The target is a GIY-YIG nuclease from Pseudomonadota.

Target sequence: MKRQPTVYILASKGNGTLYTGVTSDLVKRVWQHREELAEGFTKKYSVKTLVWFEQHSTMETAITSEKLIKNWKRAWKIRLIKESNPEWRDLYQEIL

Starting binder sequence: DEEEEKEDKKMMNAILDDIDERAAKVGLSKELKEQVKEVREQIKGAKKISNRLFGHFRRVVVASLVELRRREAAAAAQ

All structures here are computer models, and every effect on binding is a prediction that has not been tested at the bench.

Problem: What does L65→N / R70→L, in the binder's third helix, do to the starting design?

Solution: Predicted affinity falls sharply. L65 packs against target T64, and R70 forms a salt bridge with target E60. Both replacements only graze the target. Either loss could be responsible, and the starting design remains the current lead.

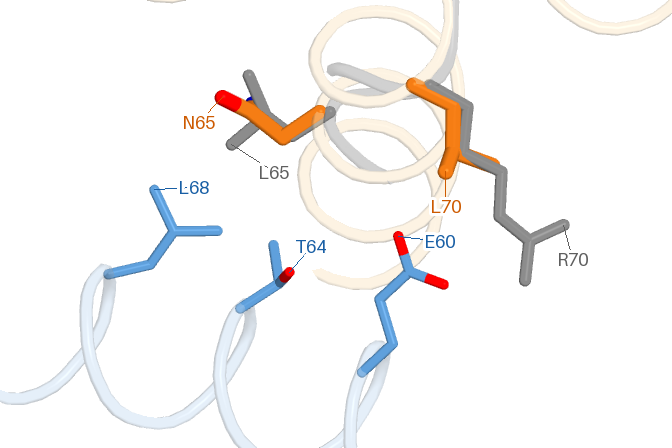
L65→N / R70→L near target E60, T64 and L68, with old side chains in gray, new ones in orange and target residues in blue. These views use one predicted model apiece and draw its polar contacts as dashes; some don't hold up in repeat predictions, and the text doesn't count them.

Problem: How does the binder respond to I15→V in its first helix?

Solution: The result is a predicted loss. I15 rests against target W76, while valine, one carbon shorter, makes no lasting contact. New salt bridges appear elsewhere, but reaching this tryptophan seems to matter more.

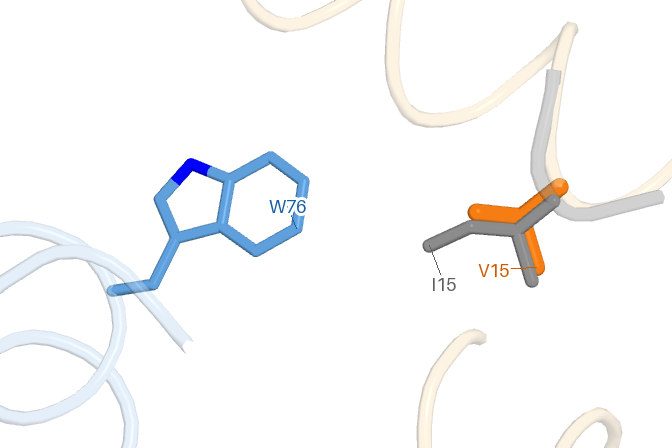
I15→V beside target W76.

Problem: What happens when F54→Y adds a hydroxyl to the third helix?

Solution: Predicted affinity is much lower. F54 nestles among target W72, W76 and R79. Tyrosine hydrogen-bonds to the last two but loses W72. Accommodating the polar group may pull the ring away from a favorable hydrophobic contact.

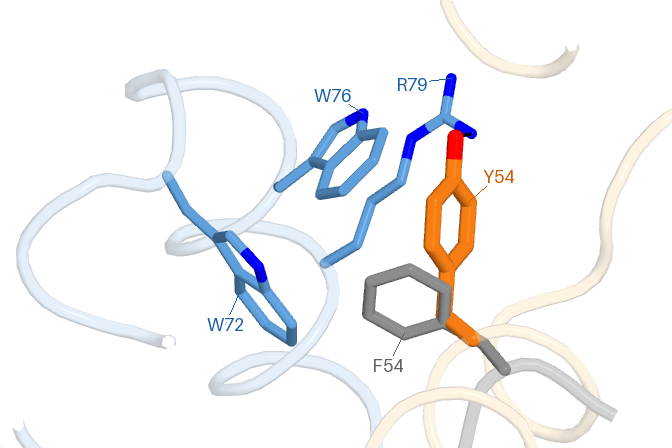
F54→Y among target W72, W76 and R79.

Problem: What comes of N51→E, early in the third helix?

Solution: This edit is predicted to impair binding. N51 hydrogen-bonds to target R79 and touches target E83. Glutamate touches both without that bond, and the backbone hydrogen bond from binder I49 to R79 disappears too. Placing a negative charge beside E83 may add to the cost.

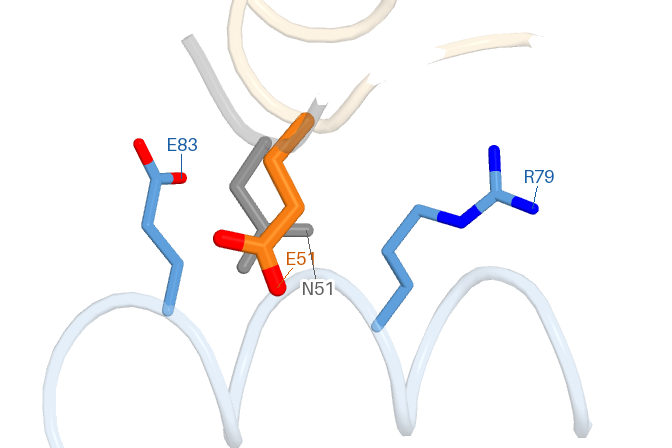
N51→E with target R79 and E83.

Problem: How does V66→R, farther along that helix, fare?

Solution: It brings a large predicted loss. V66 fits against target E60, T61 and T64, whereas the arginine cannot be placed reliably in the model. A long, charged side chain may not fit here, though no firm contacts are available to confirm it.

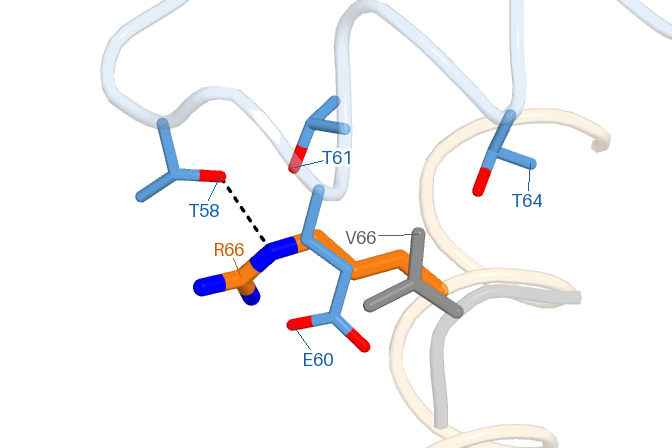
V66→R near target T58, E60, T61 and T64.

Problem: What is the effect of D8→K / R58→H, in the first and third helices?

Solution: Predicted affinity falls steeply. D8 forms a salt bridge with target K73 and a hydrogen bond with target W76. Lysine loses both and puts positive charge near target R79. H58 gives up arginine's salt bridge to target E54 but adds contacts with target S65, L68 and I69. The charge reversal is a plausible culprit, though this step cannot separate the edits.

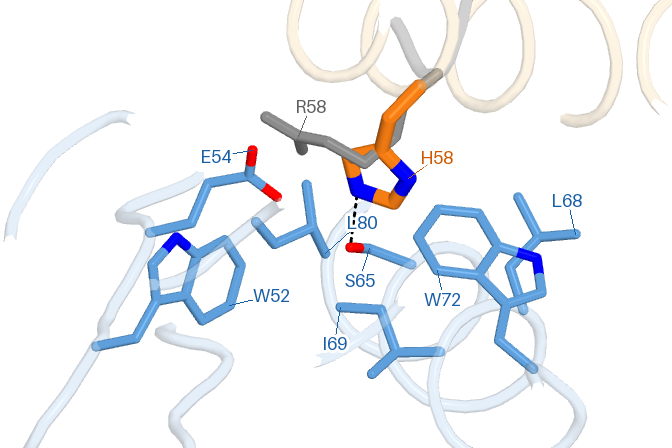
R58→H with target E54, S65, L68, I69, W72 and L80.

Problem: What does I49→R do in the loop before the third helix?

Solution: Predicted affinity is essentially unchanged. I49 lies against target R79 and hydrogen-bonds to it through the backbone. Arginine keeps the packing, loses the bond and brings like charges together. The contacts do not explain why this is tolerated, and the current lead keeps I49.

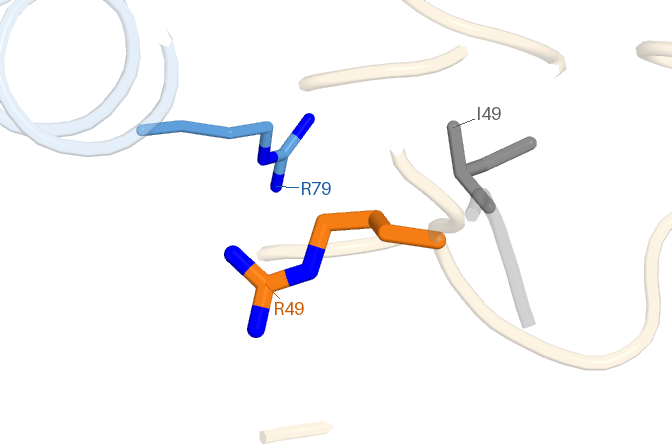
I49→R beside target R79.

Problem: What follows from R70→M, late in the third helix?

Solution: Predicted affinity is lower. Methionine is long and flexible like arginine, but it cannot form the salt bridge with target E60 and only brushes that residue. With this edit made alone, the positive charge looks like the useful feature.

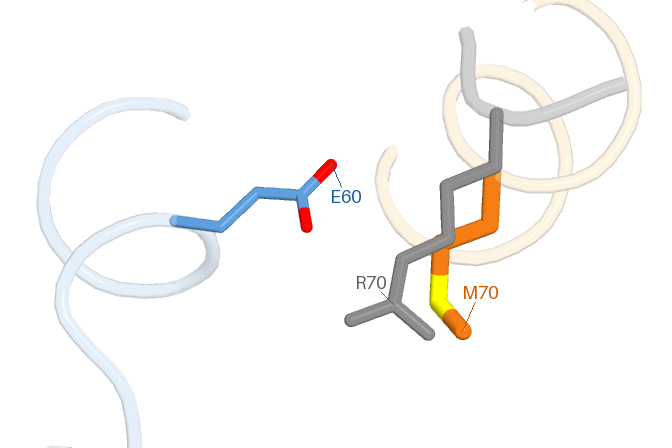
R70→M beside target E60.

Problem: How does the binder take D8→M / V62→N, in the first and third helices?

Solution: The pair is predicted to impair binding severely. M8 still touches target W76 but loses aspartate's hydrogen bond to it and salt bridge to target K73. N62 trades packing on target S65 for a hydrogen bond to the backbone of target T61. Binder M12 and F54 also lose hold of W76, so the damage may extend beyond either edited site.

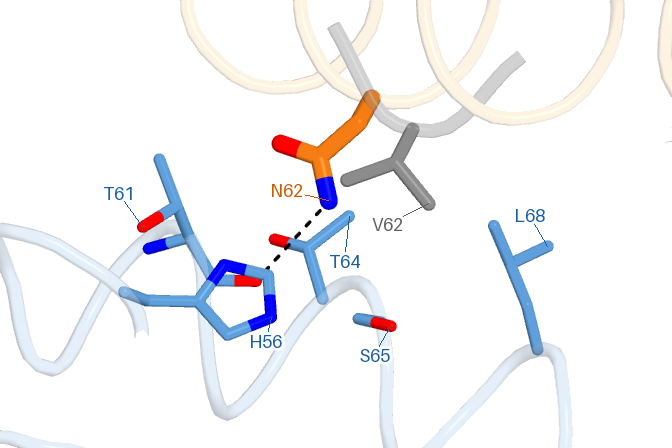
V62→N near target T61, T64 and S65.

Problem: What does R69→F change in the third helix?

Solution: Predicted affinity falls. R69 hydrogen-bonds to target T64, which phenylalanine's side chain cannot do. The ring makes only glancing contact with target E60, apparently too little to compensate.

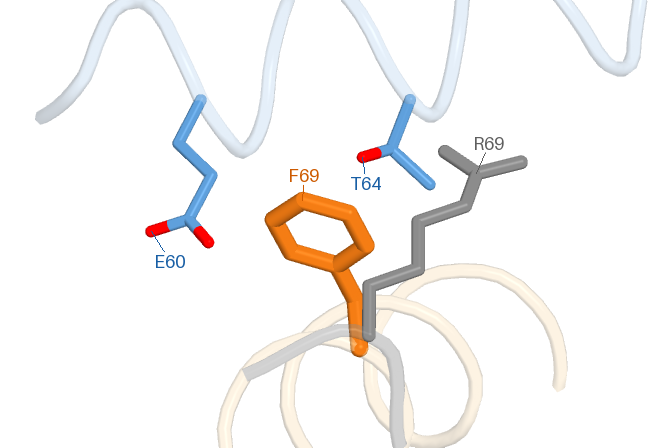
R69→F near target E60 and T64.

Problem: Back in the loop, what comes of I49→W?

Solution: This is a predicted gain, and the variant becomes the current lead. Tryptophan lacks the backbone hydrogen bond to target R79 but packs against both R79 and target W76. Binder E4 and D8 gain salt bridges to R79, while binder N51 loses its hydrogen bond there. The broader packing and new charge pairs may together outweigh the losses.

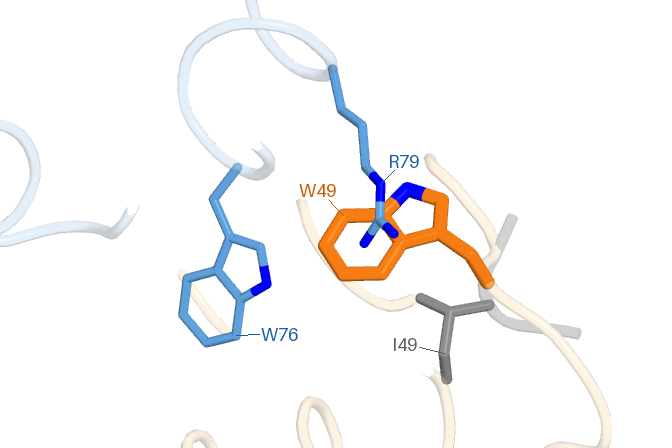
I49→W with target W76 and R79.

Problem: How does H56→R in the binder's third helix compare?

Solution: Predicted affinity stays about level. Neither histidine nor arginine makes sustained contact with the target, which probably explains the indifference. The current lead keeps H56.

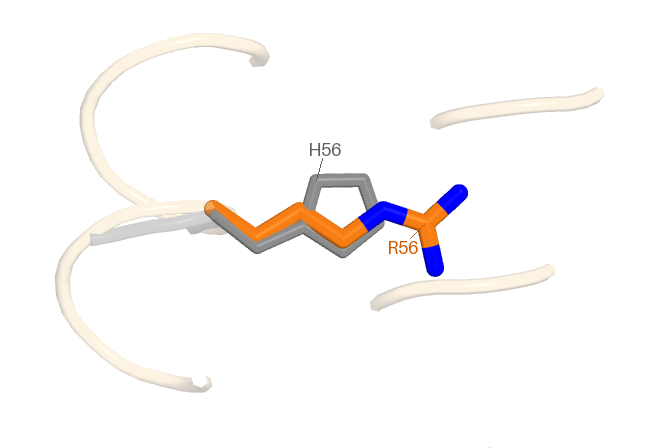
H56→R, with no target residue close enough to draw.

Problem: What happens with V61→A / R70→Y, both in the third helix?

Solution: Together they give a predicted loss. Alanine scarcely reaches target L68, which valine packs against. Tyrosine stays in touch with target E60 but cannot form the salt bridge. That fits the earlier edits at position 70, although the smaller residue at 61 may also contribute.

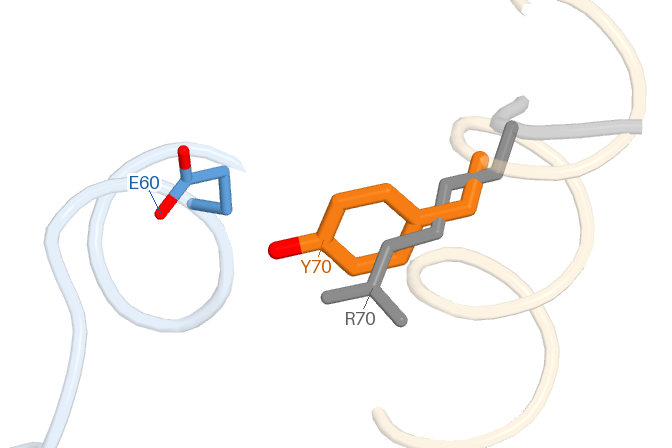
R70→Y beside target E60.

Problem: What does F54→M do at the third helix's contact with the target's tryptophans?

Solution: There is no clear change in predicted affinity. Methionine packs against target W72 and W76, just as phenylalanine does in the current lead. Taken with the tyrosine result, this suggests that nonpolar contact with both matters more than an aromatic ring. F54 stays.

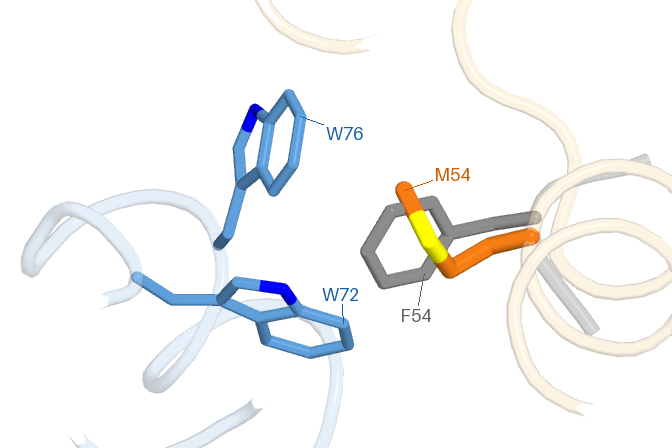
F54→M with target W72 and W76.

Problem: How does R58→Y, midway along the third helix, fare?

Solution: Predicted affinity rises, making this the current lead. R58 forms a salt bridge with target E54 and touches target W72. Tyrosine packs against target W52, E54, S65, L68, I69, W72 and L80, and hydrogen-bonds to E54 and S65. Its ring appears to fill a largely hydrophobic pocket while its hydroxyl finds polar partners. Histidine reached part of this pocket, but any benefit could have been masked by the accompanying D8→K.

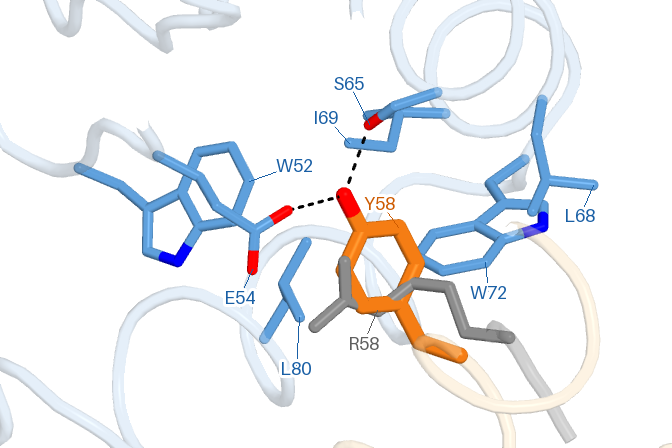
R58→Y among target W52, E54, S65, L68, I69, W72 and L80.

Problem: What is the effect of W49→I / E67→D, in the loop and third helix?

Solution: The pair is predicted to improve binding and becomes the current lead. In the Y58 design, W49 packs on target R79 and hydrogen-bonds to it through the backbone, and the restored isoleucine does the same. Neither residue at binder position 67 has a persistent target contact. Binder E5 and D8 gain salt bridges to R79, which may help, but the local contacts do not explain the gain and neither edit can be credited alone.

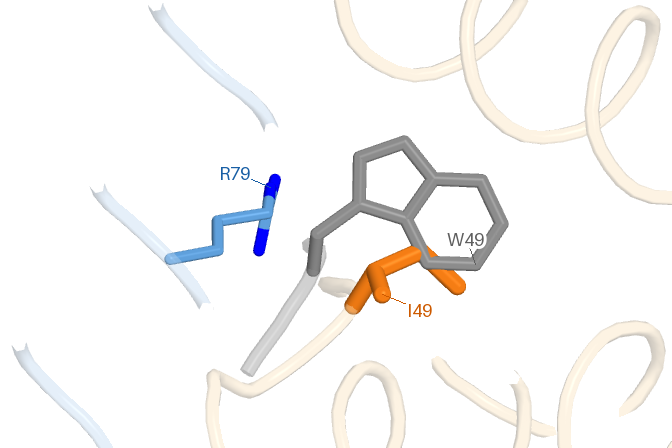
W49→I beside target R79.

This last design is the best overall, with much higher predicted affinity than the start and a confidently modeled interface. With position 49 back to isoleucine, it differs from the start only by R58→Y / E67→D.

Final binder sequence: DEEEEKEDKKMMNAILDDIDERAAKVGLSKELKEQVKEVREQIKGAKKISNRLFGHFYRVVVASLVDLRRREAAAAAQ

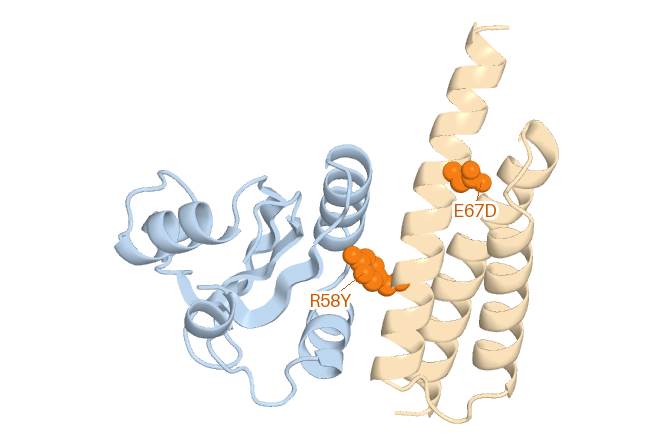
The final complex, with the target in pale blue, the binder in pale orange and side chains that differ from the start as orange spheres.

The predictions favor a binder that covers the target's hydrophobic surface and pairs with the charges around it. Tyrosine at binder position 58 suits the pocket lined by target L68, I69, W72 and L80, with hydrogen bonds to target E54 and S65. Binder position 54 favors a nonpolar side chain, phenylalanine or methionine, against target W72 and W76. Binder M11, M12 and I15 add further cover for W76.

Around that core, the models favor acidic binder residues, especially D8, facing target K73 and R79, along with asparagine at binder position 51. Binder R69 and R70 serve target T64 and E60, and nonpolar binder residues at 61, 62, 65 and 66 line the same target helix, though only 66 was edited alone. Binder position 49 accepts varied side chains. The changes to avoid, on these predictions, are shortening I15, adding a hydroxyl at 54, placing glutamate at 51 or arginine at 66, and replacing R69 or R70 with hydrophobic residues.